# Refining an antibody against YbcJ

The target was YbcJ, a putative RNA-binding protein from Escherichia coli.

Target sequence: MATFSLGKHPHVELCDLLKLEGWSESGAQAKIAIAEGQVKVDGAVETRKRCKIVAGQTVSFAGHSVQVVA

Starting antibody Fv: VH: EVQLVQSGAEVKKPGSSVKVSCKASGGTFSNYDFSWVRQAPGQGLEWMGVIILRYDRTNYAQKFQGRVTITADESTSTAYMELSSLRSEDTAVYYCARSGEDSDSLYGIAYWGQGTLVTVSS VL: NFMLTQPHSVSESPGKTVTISCTRSSGDMAISYVQWYQQRPGSAPTTVIYDKSKRLSGVPDRFSGSIDSSSNSASLTISGLKTEDEADYYCQSVDRSIKEGVFGGGTKLTVL

All structures and binding effects here came from computation, not measurement.

## The heavy and light chain loops

Round 1 modified the starting design through VH R54T, VH D104Y and VL I31G (each chain numbered sequentially), and predicted affinity held steady. VH Thr54 gave up arginine's salt bridges to target Glu13 and Asp16, and VH Tyr104 lost a backbone hydrogen bond to target Gly27. VL position 31 stayed peripheral. New hydrogen bonds from VH Tyr55, Asp56 and Asp102 may have compensated. The start remained the working design.

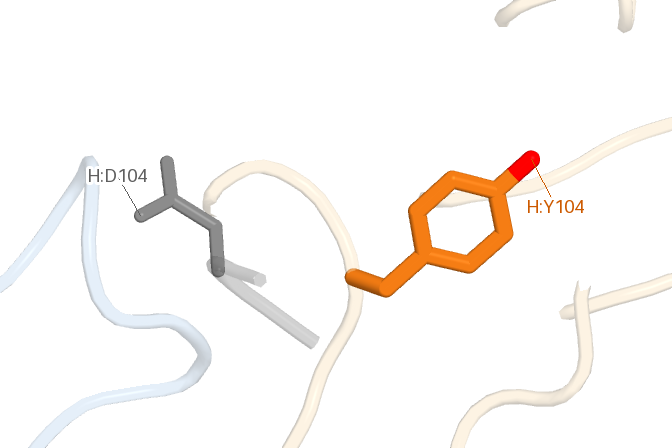
VH D104Y, with the old binder laid onto the new pose, the old side chain gray and the new one orange; target residues, otherwise blue, are too distant to be drawn. In every panel, a dashed line is a polar contact in that particular model; the text counts only contacts that most of the models share.

Round 2's variant, VL K99D, gave about the same predicted affinity and was not kept. The lysine had rested against target Glu21, whereas aspartate found no lasting partner. That contact seemed dispensable here, though new hydrogen bonds from VH Asp56 and Ser103 may have masked its loss.

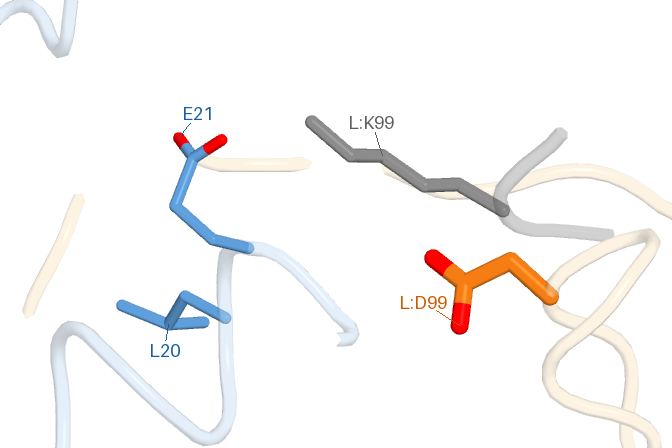
VL K99D beside target Leu20 and Glu21.

In round 3, VH R54K, VH R57K and VL I31K were predicted to favor complex formation strongly, and they entered the working design. VH Lys54 kept the salt bridge to target Asp16 but let go of Glu13 and His9. VH Lys57 still lay against target Phe4, trading a salt bridge with Glu21 for a hydrogen bond to the Ser5 backbone. VL Lys31 only grazed the target.

Nearby, VH Tyr55 gained a hydrogen bond to the backbone of target Glu13, and VH Leu106 paired backbones with target Glu25. Lysine's smaller tip may have let the loops settle better, but no single change could be credited.

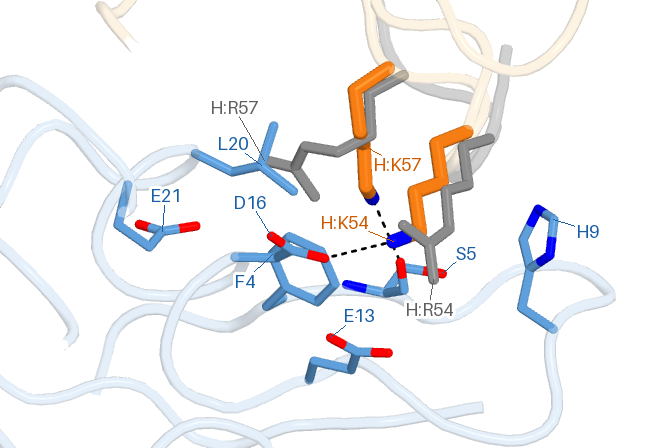
VH R54K and R57K among target Phe4, Ser5, His9, Glu13, Asp16, Leu20 and Glu21.

With VH L106E applied in round 4, modelled binding was reduced, so leucine stayed. Glutamate still touched target Lys19 and bonded to the Gly27 backbone, but the backbone pairing with target Glu25 disappeared, as did the bonds from VH Asp104 to target Lys19 and Gly27. A new acid so near VH Asp104 may have unsettled the loop.

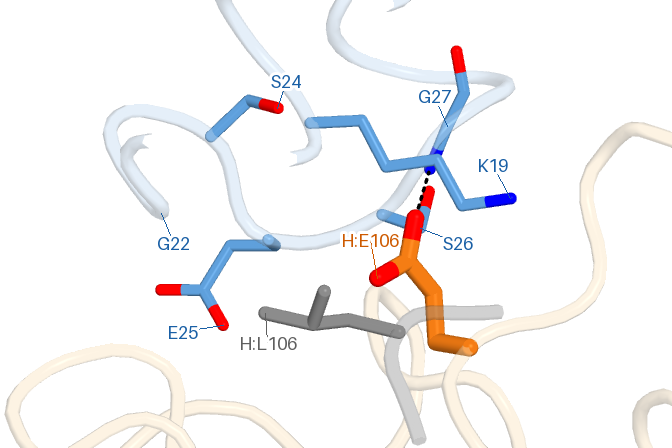
VH L106E with target Lys19, Glu25, Ser26 and Gly27.

## Around target Leu20 and Glu25

Round 5 altered the binder through VH Y55L, VH K57Y and VL S93N, and its predicted affinity fell. VH Leu55 still met target Asp16 and Leu20 but no longer reached Val12, and without a hydroxyl it could not hydrogen-bond to Asp16 or the Glu13 backbone. VH Tyr57 left target Phe4 and Ser5 for Leu20, while VL position 93 stayed off the interface. Either VH change could explain the decline, and the set was dropped.

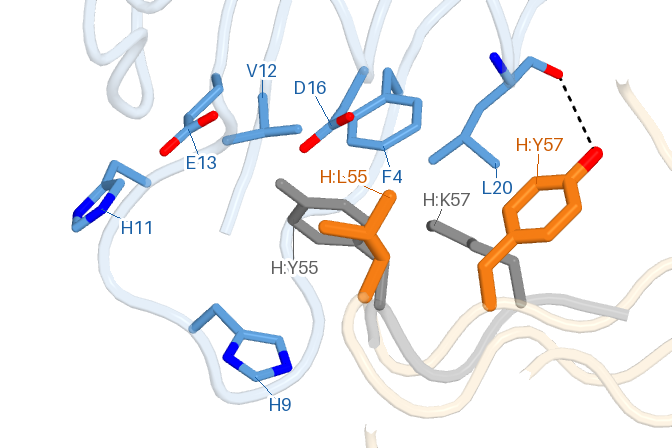
VH Y55L and K57Y near target Phe4, Val12, Glu13, Asp16 and Leu20.

The round 6 variant, VH I52Q, brought a predicted affinity gain and was carried forward. Glutamine leaned on target Leu20 just as isoleucine had. The differences lay next door, where VH Tyr55 and Asp56 engaged target His9 and VH Lys57 reached Leu20. A flexible side chain without isoleucine's branch near the backbone may have helped its neighbors fit.

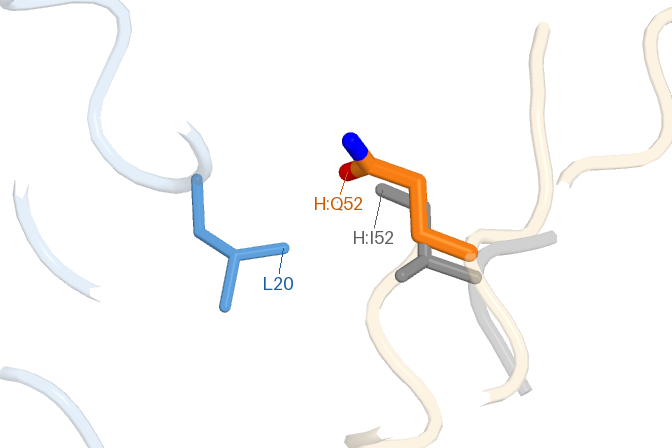
VH I52Q against target Leu20.

In round 7, VH T58I and VL Y33L were expected to favor complex formation, and both joined the working design. VL Leu33 kept tyrosine's backbone hydrogen bond to target Glu25 and its packing against Glu25 and Gln29, but lost touch with Ser26. VH position 58 had no stable target contact before or after. The contacts did not explain the gain.

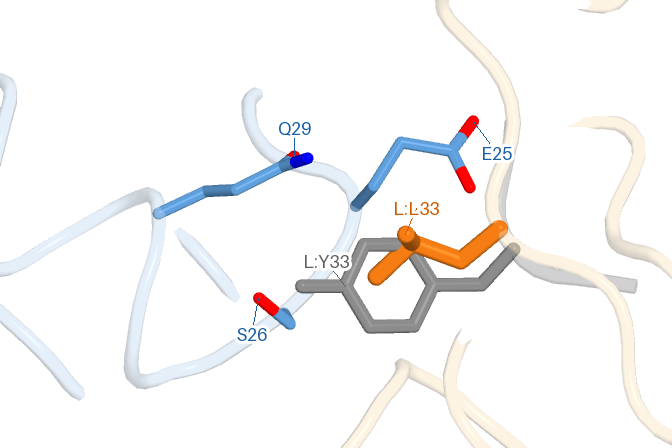
VL Y33L beside target Glu25, Ser26 and Gln29.

## CDR-H3 and its neighbors

With VH S103N and D104S applied in round 8, predicted binding was maintained, and the working design stood. VH Asn103 kept a backbone bond to target Ala28, lost the one to Gly27 and added a hydrogen bond to Lys31. VH Ser104 preserved aspartate's backbone bonds to target Lys19 and Gly27. This stretch worked mainly through its backbone, which may be why other small polar residues fitted.

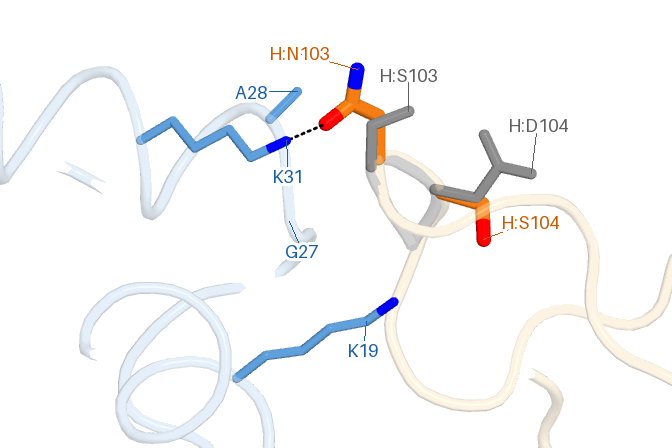
VH S103N and D104S with target Lys19, Gly27, Ala28 and Lys31.

Round 9 introduced VH Y32F, Q52I and I109L, and computed affinity fell, so none was kept. VH positions 32 and 109 sat off the interface, and VH Ile52 still touched target Leu20. However, VH Lys54 lost its salt bridge to target Asp16, and VH Tyr55 slipped from target Val12 and Glu13. Undoing round 6 was a plausible cause, though the other changes may have contributed.

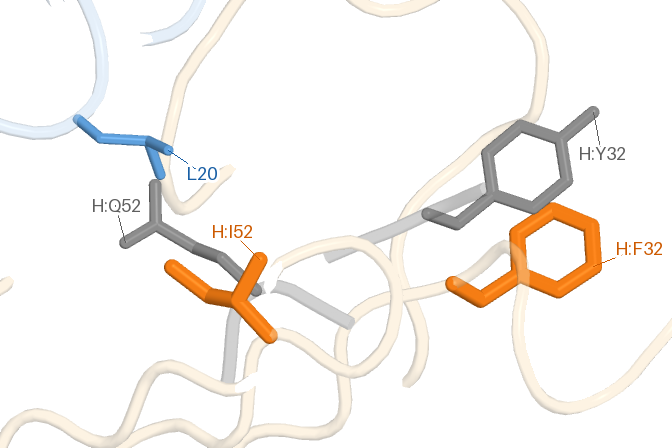
VH Q52I and Y32F, shown with target Leu20.

The round 10 variant, combining VH E101D, VH D102Q and VL K31G, showed a predicted affinity loss and was set aside. VH Asp102, despite lying near the like-charged target Asp16, had formed salt bridges with target Lys31 and Arg50 and a backbone hydrogen bond to Lys19. Neutral glutamine held none of these. The other changed residues had only brushed the target, making the lost charge the most direct explanation.

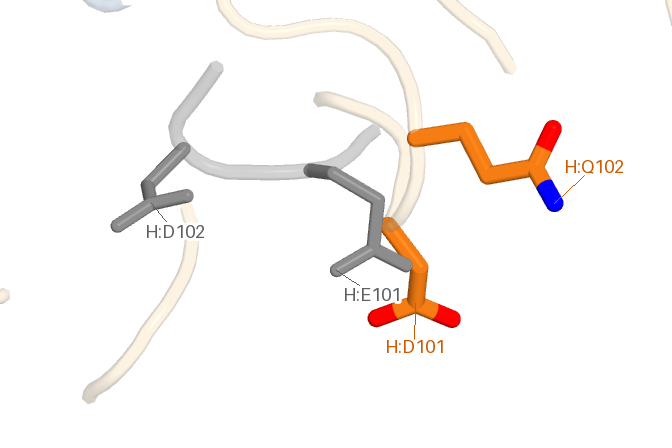
VH D102Q and E101D, with the old binder laid onto the new pose and no target residue near enough to draw.

In round 11, VH K57Q, VH D102W and VL S32N were predicted to disfavor complex formation strongly, and were discarded. VH Gln57 reproduced lysine's contacts, and VL Asn32 gained a backbone bond to target Glu25 as VL Leu33 lost its own. VH Trp102 abandoned target Lys31 and Arg50 for Asp16, while VH Asp104 and Leu106 lost their backbone pairings with the target. A bulky ring replacing a small acid probably disturbed CDR-H3.

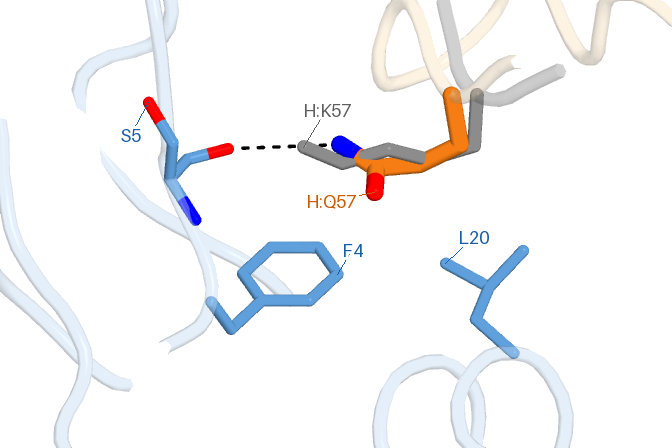
VH K57Q with target Phe4, Ser5 and Leu20.

With VH Y32F, VH F34Y and VL V94A applied in round 12, modelled binding was slightly enhanced, and this became the working design. Neither VH position made steady contact with the target, and VL Ala94 skimmed target Glu25 as valine had. Nothing in the contacts accounted for the small gain.

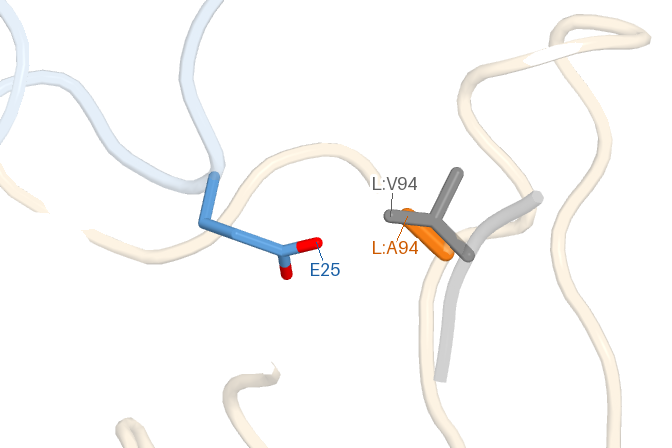
VL V94A near target Glu25.

Round 13 changed the binder through VH Q52I and E101D, and predicted affinity fell sharply. VH Ile52 stayed on target Leu20, while the shorter VH Asp101 lost a faint contact with target Lys19. VH Lys54 and Tyr55 both released target Glu13, and VH Lys57 left Leu20. As in round 9, isoleucine came with a looser CDR-H2, although its share of the loss was uncertain. Neither change was kept.

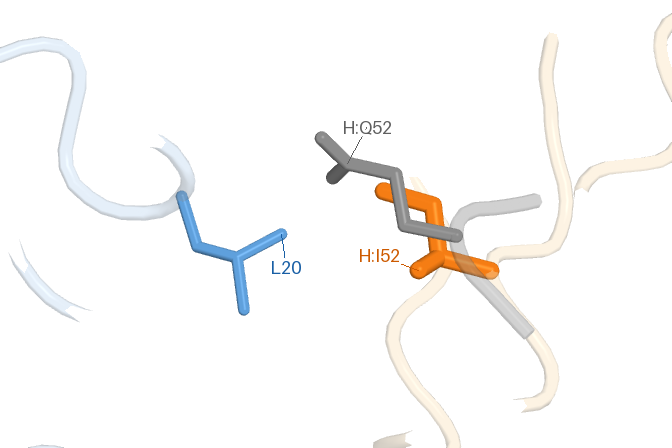
VH Q52I beside target Leu20.

Round 14's variant, VH S103L, gave a loss in computed affinity, so serine remained. Serine had paired its backbone with target Gly27 and Ala28, whereas leucine merely grazed Lys19, and VH Asp104 also lost its pairing with Gly27. Since asparagine had been tolerated in round 8, the trouble was probably hydrophobic bulk in a close, polar fit.

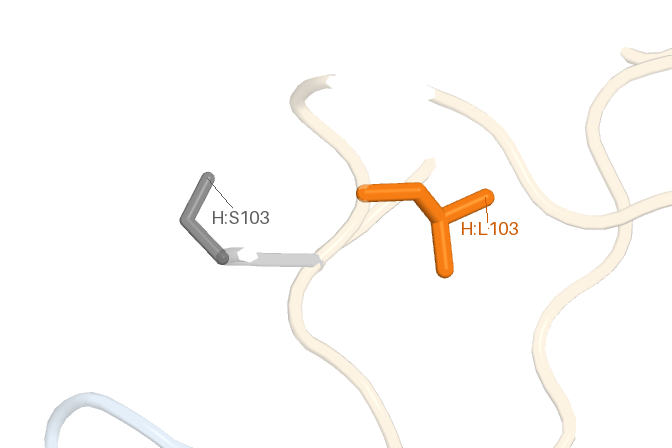
VH S103L, with the old binder overlaid on the new pose and no target residue within drawing distance.

## The target's acidic patches

In round 15, VH Q52F, Y55S and D102N were expected to disfavor complex formation and were not adopted. VH Phe52 still met target Leu20, but the small VH Ser55 lost tyrosine's contacts with target Val12, Glu13 and Asp16. VH Asn102, shaped like aspartate but uncharged, made no stable contact. This fitted a need for both the ring and the charge, without separating their effects.

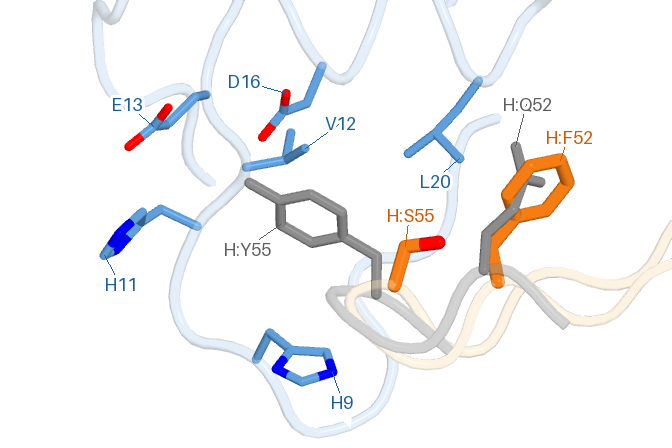
VH Y55S and Q52F among target His9, Val12, Glu13, Asp16 and Leu20.

With VL K31N and R96N applied in round 16, predicted binding was greatly reduced, and the pair was dropped. VL Arg96 had stretched along target Gly22, Ser24 and Glu25, bonding to the Gly22 and Trp23 backbones and forming a salt bridge with Glu25. Asparagine retained only the Gly22 contacts. VL Asn31 added a hydrogen bond to target Gln29, apparently too little to replace arginine's reach and charge.

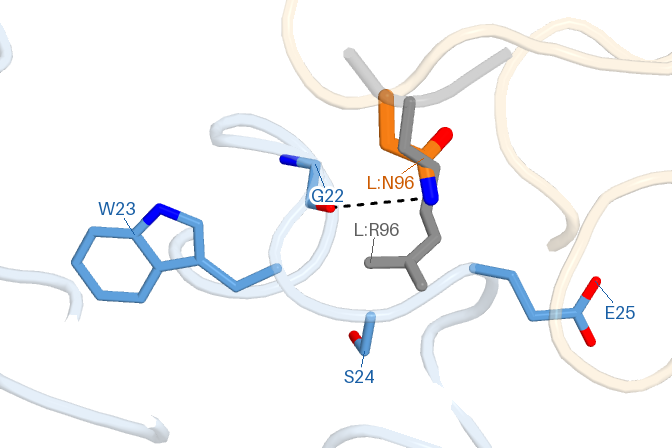
VL R96N along target Gly22, Trp23, Ser24 and Glu25.

Round 17 modified the binder through VH K54H alone, and computed affinity fell steeply, so lysine stayed. Histidine, shorter and mostly neutral, exchanged the salt bridges with target Glu13 and Asp16 for a backbone bond to His9. VH Gln52 and Tyr55 lost contacts too. Lysine seemed to anchor this version of the loop, although threonine's tolerance in round 1, amid other changes, suggested that the need for charge depended on context.

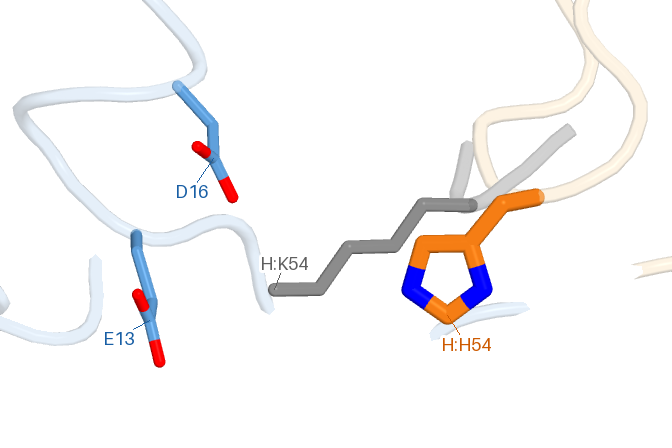
VH K54H with target Glu13 and Asp16.

## What YbcJ wants from a binder

The best design emerged in round 12 and was predicted to bind far better than the start. It carried VH Y32F, F34Y, I52Q, R54K, R57K and T58I, plus VL I31K, Y33L and V94A.

Final sequence: VH: EVQLVQSGAEVKKPGSSVKVSCKASGGTFSNFDYSWVRQAPGQGLEWMGVIQLKYDKINYAQKFQGRVTITADESTSTAYMELSSLRSEDTAVYYCARSGEDSDSLYGIAYWGQGTLVTVSS VL: NFMLTQPHSVSESPGKTVTISCTRSSGDMAKSLVQWYQQRPGSAPTTVIYDKSKRLSGVPDRFSGSIDSSSNSASLTISGLKTEDEADYYCQSADRSIKEGVFGGGTKLTVL

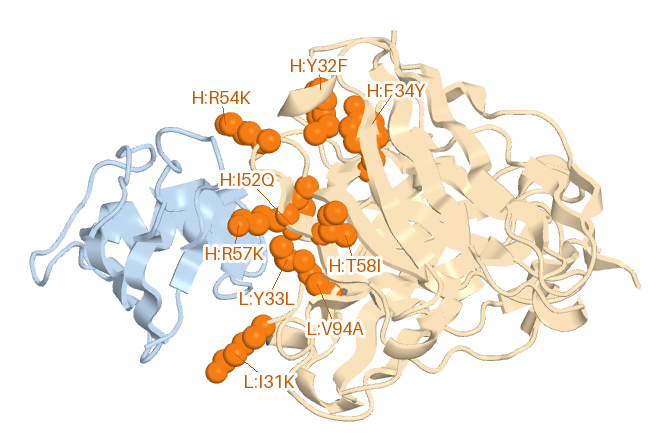
The final complex, with the target pale blue, the binder pale orange and side chains that differ from the start as orange spheres.

In CDR-H2, the predictions favored VH Gln52 against target Leu20, VH Lys54 at the acidic pair Glu13 and Asp16, and the ring and hydroxyl of VH Tyr55 alongside. VH Lys57 extended the interface to target Phe4 and Ser5.

In CDR-H3, they favored a small acid, VH Asp102, facing target Lys31 and Arg50. Small polar residues at VH 103 and 104, with leucine at VH 106, supported backbone pairing along target Glu25, Gly27 and Ala28. On the light chain, the long, positive VL Arg96 suited target Gly22 through Glu25.

Single changes argued against isoleucine at VH 52, histidine at VH 54, leucine at VH 103 and glutamate at VH 106. Combined changes argued, less directly, against shrinking VH Tyr55 or removing the charge of VH Asp102 or VL Arg96.